# Reshaping a minibinder for a FeoA family protein

The starting design was a 93-residue minibinder that lay along an exposed strand of its target, a FeoA family protein from Sporomusaceae. All structures and outcomes here were computed, so any effect on binding is a prediction rather than a measurement.

Target sequence: MNKPLSQLVPGQAGKVSKITGNSAIQRRMVNMGLAVGTKVEVQKYAPLGDPIEIKLKGFNLSLRKAEAALIVADIAADTDNRRAG

Starting design: DDDARISVEISRDGDMRRITVTFKPGATRAAVMRRLERAMRAAARRERGDYAVVIRPADGSEPSMFPWDAPYDPNPPPPFTEDNLPNGGLVDQ

The predicted pose of the binder on its target:
């Protein structure tokens, strides 16, 4: 299942399957480490719902909600009943 | 004010620009924030464009990053507070 990162709840993880937007946006996201195939996990939303903090292997990345909406992730089908509290 | 524990490096590789703020254990969260804001303002005055902003603990723990389009971002980056800093031996006031 593929969803934008902005639609994931804290604790959900996936693998980047597509980066949308124009070429400048795509290049920016790849430079931040969000290449296709990268594992990501949504950690938390700031109190106002923006930005979104995600965890990658070895670092945390803060994205605006609008930026996260452009990153599509494939959600693992065998993820158990974990969900945001 | 705690410049001895905090360093800034600006680097580039082609069209990629990076501001790296590195801090040693014992630096305060407030000092890192002030140094970061100063570095971002200085970078925006010198070179416009896409930046990766990296906040890196010197102790090797996980850094934090965010993208920044200096200064074309019509609003400042999303609220960037002390809570966004990595936990690499930083202390609170």
């Amino acid at each position: 299942m593929n969803k934008p990162l902005s639609q994931l709840v804290p604790g959900q993880a996936g693998k980047v399957s597509k980066i949308t937007g124009n070429s400048a946006i795509q290049r920016r996201m790849v430079n931040m480490g969000l290449a296709v195939g990268t594992k990501v996990e949504v950690q938390k939303y700031a109190p106002l719902g923006d930005p979104i903090e995600i965890k990658l292997k070895g670092f945390n990345l803060s994205l605006r909600k609008a930026e996260a909406a452009l990153i599509v992730a494939d959600i693992a089908a065998d993820t158990d009943n974990r969900r945001a509290g | 004010d705690d410049d001895a524990r905090i360093s800034v490096e600006i680097s580039r590789d082609g069209d990629m620009r990076r501001i790296t703020v590195t801090f040693k254990p014992g630096a305060t969260r407030a000092a890192v924030m002030r140094r970061l804001e100063r570095a971002m303002r200085a970078a925006a005055r010198r070179e416009r464009g896409d930046y990766a902003v990296v906040i890196r603990p010197a102790d090797g723990s996980e850094p934090s990053m965010f993208p920044w389009d200096a200064p074309y971002d019509p609003n400042p980056p999303p609220p960037f507070t002390e809570d966004n800093l990595p936990n690499g031996g930083l202390v609170d006031q």

The binder's fourth strand and the loop leading into it paired with the target's strand, making backbone hydrogen bonds to N60 and S62. Binder residues A52, M65 and P67 gathered around M32 on a target helix. Farther out, acidic binder side chains met the target's R28, K55 and R64, and a proline-rich binder loop ran past R64.

A script chose the mutations, and each candidate was compared with the parent sequence, meaning the best design up to that point.

## 1. E62Y/M65F

The binder's loop residue E62 formed a salt bridge with target K55 and touched G58, while M65, on the fourth strand, rested against target M32 and F59. With both made aromatic, the candidate scored far below the parent sequence.

No reliable binding pose emerged. A rigid ring may fit poorly where flexible methionine did, though losing the salt bridge could also have mattered.

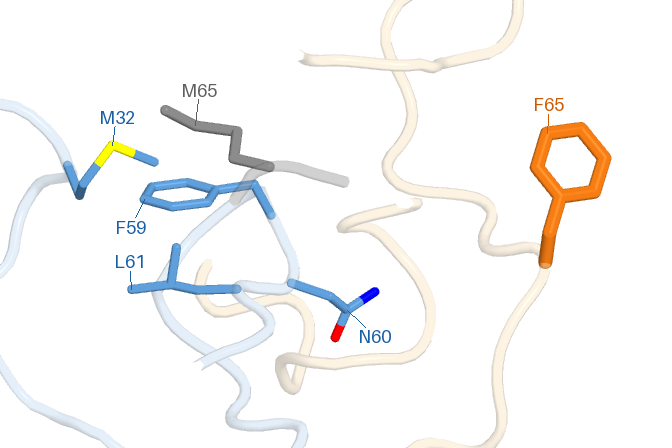
M65F laid onto the earlier pose near target M32, F59, N60 and L61, with the old side chain gray, the new one orange and the target's residues blue. These views use one predicted model apiece and draw its polar contacts as dashes; the discussion ignores those that don't recur across predictions.

## 2. N75Q/P76N

In the binder's proline-rich loop, N75 only grazed target R64, and the backbone of P76 hydrogen-bonded to it. This candidate scored above the parent sequence, and both mutations were carried forward.

Q75 made no lasting contact, while N76 kept the backbone bond. Binder P77 gained its own backbone bond to R64, and P79 settled against target S62 and L63, although binder D69 lost its salt bridge to R28. Removing a proline may have let the loop lie closer, but neither mutation was tried alone.

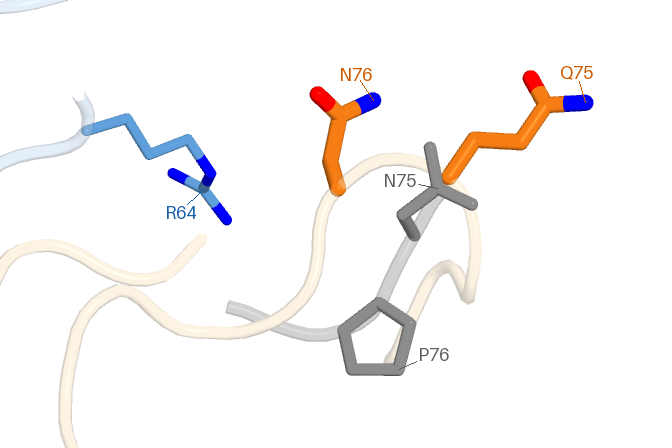
P76N and N75Q beside target R64, with the old binder laid onto the new pose.

## 3. P67T/P77D

Binder P67, on the fourth strand, nestled among target R28, M29, M32 and L63, and P77 bonded to R64 through its backbone. Replacing both prolines gave a score far below the parent sequence.

The complex could not be modelled with confidence. Threonine probably suited the largely greasy patch less well, and aspartate may have loosened the loop.

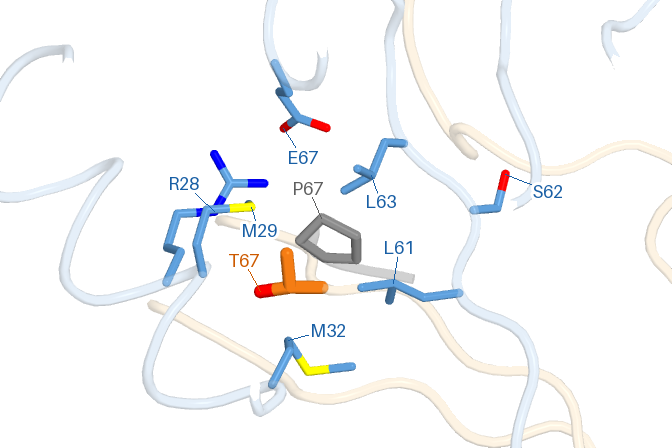
P67T among target R28, M29, M32, L63 and their neighbours.

## 4. E62L/S64R

Binder E62 still paired with target K55, and S64, on the fourth strand, brushed N60. The candidate scored far below the parent sequence.

L62 touched target G58 and F59 but gave up the salt bridge. The new binder arginine leaned on N60 and paired with E53, at the price of sitting near positively charged K44. Binder D83 lost its backbone bond to K44, and P79 shifted from target S62 and L63 to P51, suggesting that the loop had been displaced.

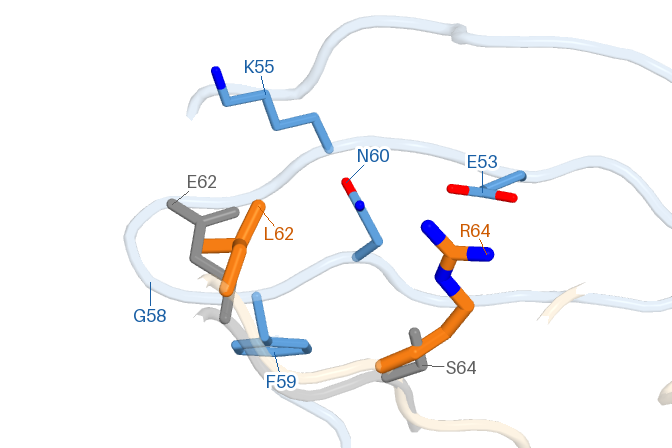
E62L and S64R with target E53, K55, G58, F59 and N60.

## 5. A52T/P77E

A52, on the binder's third strand, touched target M32, and P77 held its backbone bond to R64. Together the mutations put the score far below the parent sequence.

There was no trustworthy pose to inspect. Branched threonine may have crowded M32, or the loop may have needed its proline. As in candidate 3, an acid placed near R64 did not rescue the pair.

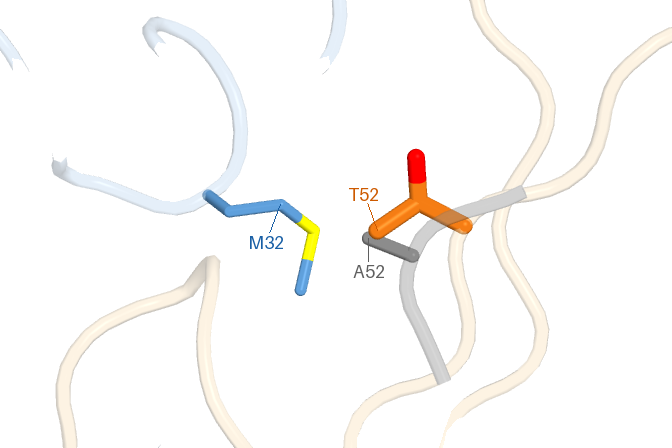
A52T laid onto the earlier pose beside target M32.

## 6. P77V/P79D

Both prolines sat in the binder's loop, P77 bonding to target R64 and P79 lying against S62, L63 and R64. The resulting score fell far below the parent sequence.

V77 scarcely reached R64, D79 found no stable partner, and binder N84 lost a hydrogen bond to target E53. The proline rings probably held this stretch in a shape that matched the target.

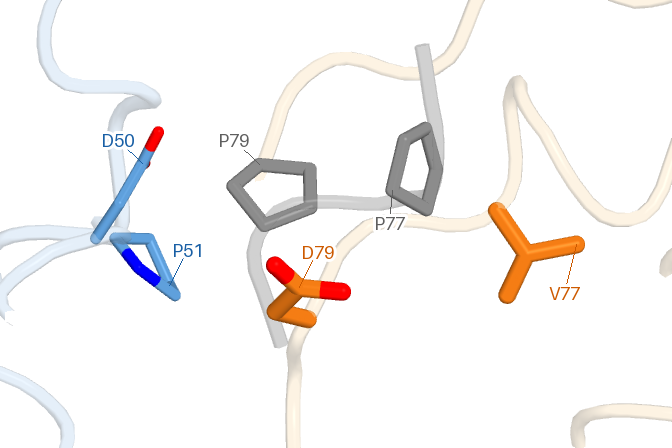
P79D and P77V near target D50 and P51, with the old binder laid onto the new pose.

## 7. F66L/D69P

On the binder's fourth strand, F66 lay against target S62, and D69 was only just in contact with R28. This pair scored far below the parent sequence.

No dependable pose was found. Proline lacks a backbone NH and may have disrupted the strand, while leucine offers less packing surface than phenylalanine.

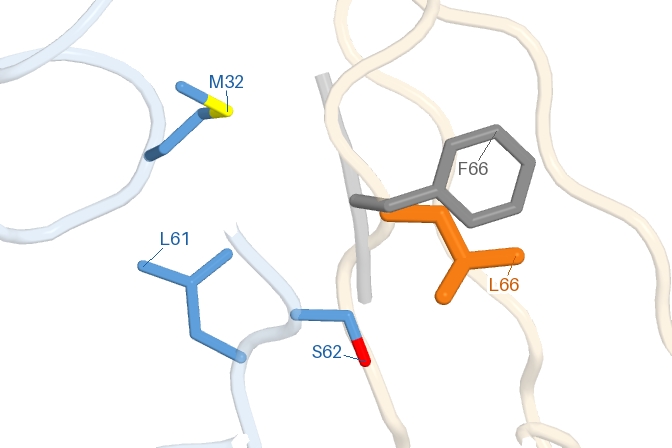
F66L with target M32, L61 and S62.

## 8. A52P/S64N

Binder A52 sat against target M32, and S64 lightly touched N60. The candidate came in far below the parent sequence.

The contacts did not explain this: P52 still met M32, N64 packed against N60, and binder D69 regained its salt bridge to R28. Strain from a proline in the third strand is one possibility.

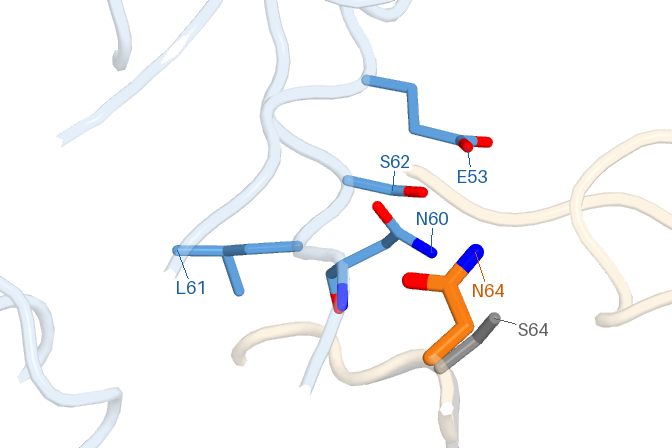
S64N with target E53, N60, L61 and S62.

## 9. E62R/S64T

These mutations reversed the charge of binder E62, the partner of target K55, and added a methyl group to S64, which skimmed N60. The candidate scored above the parent sequence and took its place.

Despite the like charge nearby, R62 stretched along target K55, G58, F59 and N60 and hydrogen-bonded to the backbone of L56 and F59. T64 packed against N60. Arginine's bonds to the backbone plausibly outweighed the repulsion, and threonine is well suited to strands, but their contributions could not be separated.

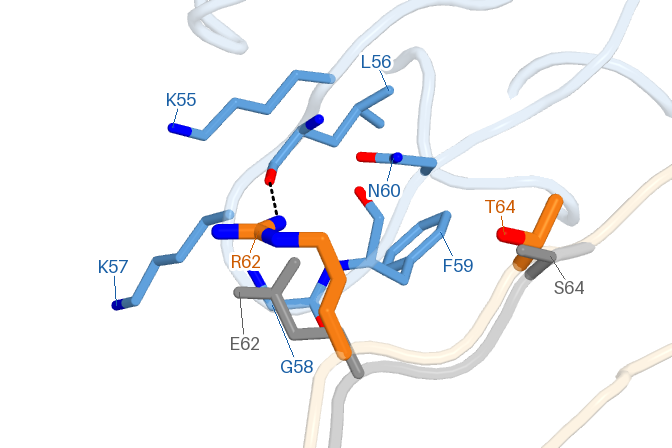
E62R and S64T along the target stretch from K55 to N60.

## 10. D50E/F80Y

D50, on the binder's third strand, packed and formed a salt bridge with target R28. In the loop, F80 had only slight contact with target P51 and S62. The score dropped below the parent sequence.

E50 still touched R28 but lost the bridge, perhaps because the longer side chain misplaced its charge. Y80 made no consistent contact, and binder T64 came away from N60. New contacts from binder Y51 to R28 and M65 to L61 apparently did not compensate.

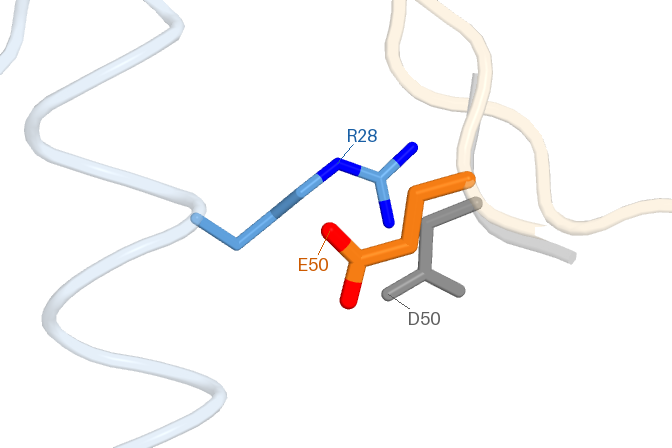
D50E beside target R28.

## 11. D50M/N84H

Binder D50 was paired with target R28, and the loop residue N84 hydrogen-bonded to target E53. This combination scored below the parent sequence.

M50 kept the packing but had no charge to offer R28. H84 touched target P51 instead of bonding to E53, and binder R62 traded packing on N60 for a hydrogen bond. Exchanging the polar partners of R28 and E53 for simple packing was the likely cost.

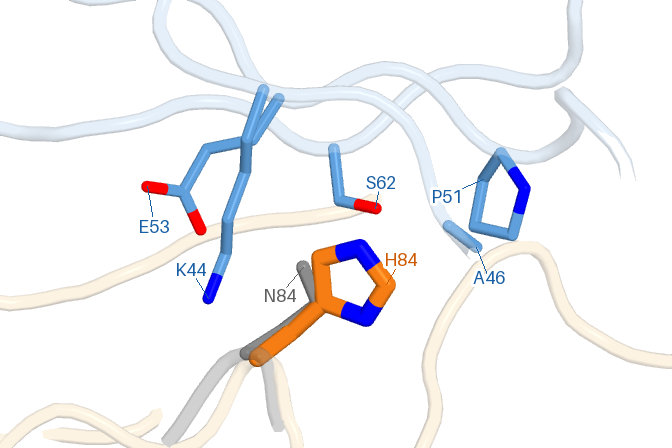
N84H with target K44, A46, P51, E53 and S62.

## 12. F80V/N84H

Binder F80 grazed target P51 and S62, while N84 bonded to E53. Changing them left the candidate below the parent sequence.

V80 stayed just as peripheral. H84 spread over target K44, A46, P51, I52 and E53, again without the hydrogen bond. Binder P67 gained contact with R28, and T64 lost N60. Both histidine candidates suggest that extra surface was a poor substitute for the bond to E53.

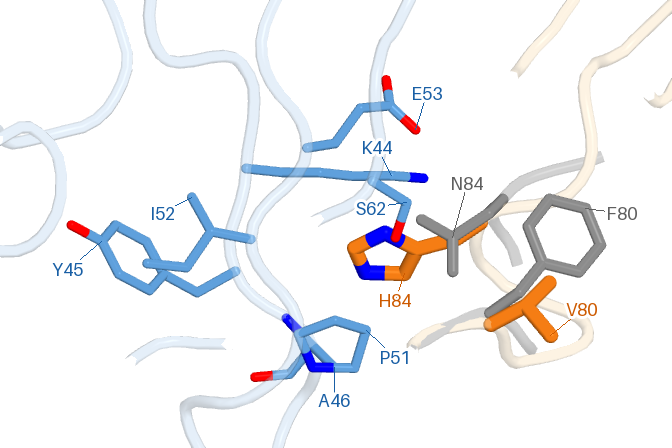
N84H and F80V near target K44, A46, P51, I52, E53 and S62.

## 13. R62K/M65F

Binder R62 bonded to the backbone of target L56 and F59, and M65 spanned target M32 and F59. The candidate scored far below the parent sequence.

K62 remained near the like charge of K55 without making those bonds, probably because it lacks arginine's broad, forked tip. F65 preserved the strand pairing and touched F59 but lost M32. Either loss could have hurt.

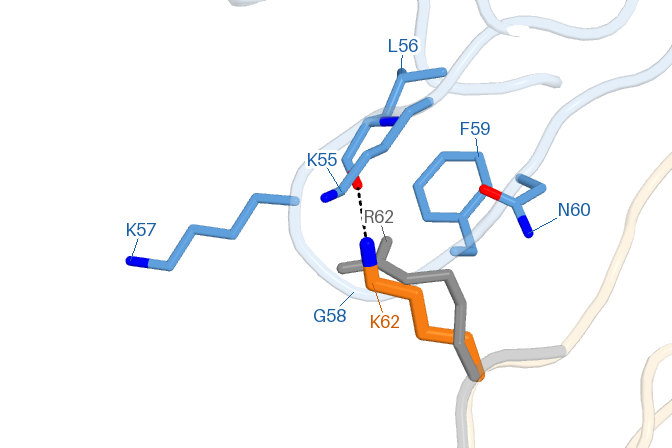
R62K along the target stretch from K55 to N60.

## 14. F66L/F80W

Binder F66 rested on target S62, and F80 lay at the fringe of P51 and S62. With these mutations, the score landed far below the parent sequence.

L66 hardly reached S62, and W80 had no persistent contact. Binder M65 picked up target L61, but N76 and P77 lost their hydrogen bonds to R64. One or both phenylalanines may have been supporting the loop.

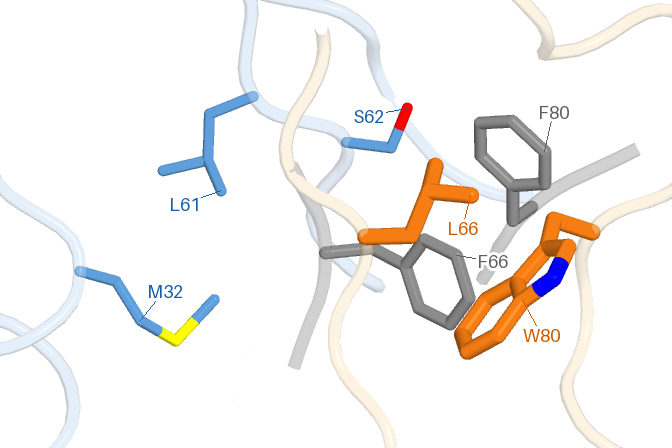
F66L and F80W with target M32, L61 and S62.

## 15. T64Q/M65R

On the fourth strand, binder T64 touched target N60, and M65 packed against M32 and F59. The candidate scored below the parent sequence.

Q64 kept N60 and added a hydrogen bond to target S62, while binder P79 lost its backbone bond to that serine. R65 maintained the strand pairing and the F59 contact but, like phenylalanine, missed M32. That greasy spot seemed better matched by methionine.

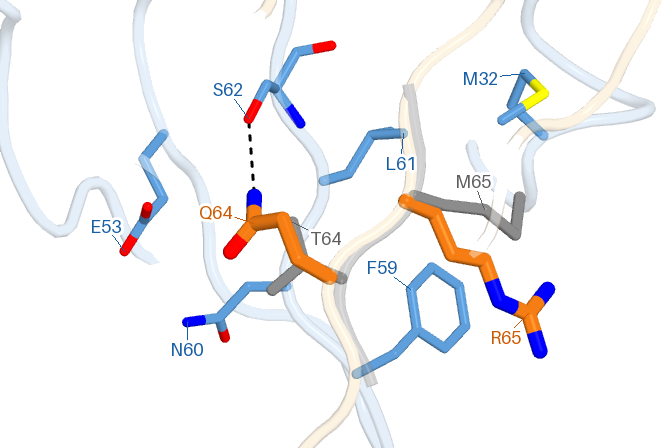
M65R and T64Q with target M32, E53, F59, N60, L61 and S62.

## 16. R62N/P79Y

Binder R62 reached the backbone of target L56 and F59, and P79 lay on S62, L63 and R64 with a backbone bond to S62. Their replacements scored far below the parent sequence.

N62 touched only target G58 and F59, probably too short to make arginine's bonds. Y79 moved to target D50 and P51. Although binder M65 and F80 gained packing, T64 left N60, N76 lost its backbone bond to R64, and N84 released E53, suggesting a rearranged loop.

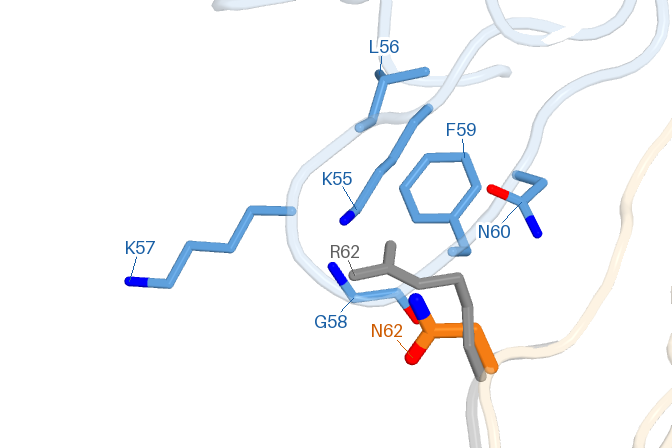
R62N along the target stretch from K55 to N60.

## What this target wants from a binder

Candidate 9 was the best overall. Carrying E62R/S64T/N75Q/P76N, it scored far above the starting design and had a confidently predicted interface.

Final design: DDDARISVEISRDGDMRRITVTFKPGATRAAVMRRLERAMRAAARRERGDYAVVIRPADGSRPTMFPWDAPYDPQNPPPFTEDNLPNGGLVDQ

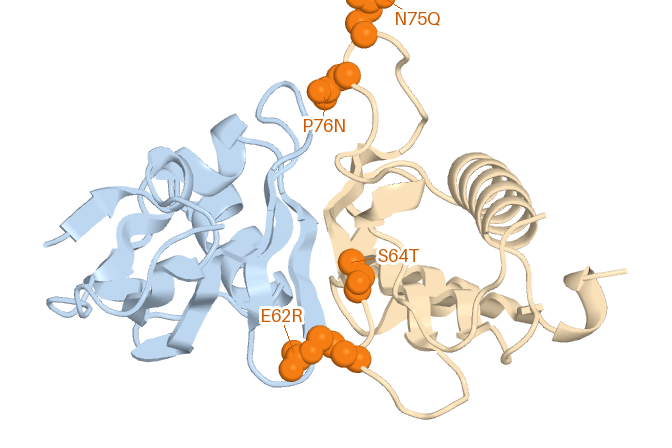
The whole final complex, with the target pale blue, the binder pale orange and the side chains that differ from the start as orange spheres.

Mutations always came in pairs, so preferences at single positions are inferences. At the centre, the predictions favor backbone pairing from binder P63 and M65 to target N60 and S62. Around it, they favor small A52, flexible M65 and compact P67 against target M32, aromatic F66 over S62, and threonine at binder position 64 against N60.

At the edges, they favor precisely placed polar groups: binder R62 for the backbone of target L56 and F59, short acidic D50 for R28, and N84 for E53. The loop did best with N76 and P77 bonding to target R64 and P79 lying on S62 and L63.

The predictions argue against removing the prolines at binder positions 67, 77 and 79, adding prolines to the strands, or putting a ring or a charge at position 65. They also discourage trading a well-placed hydrogen bond or salt bridge for packing alone.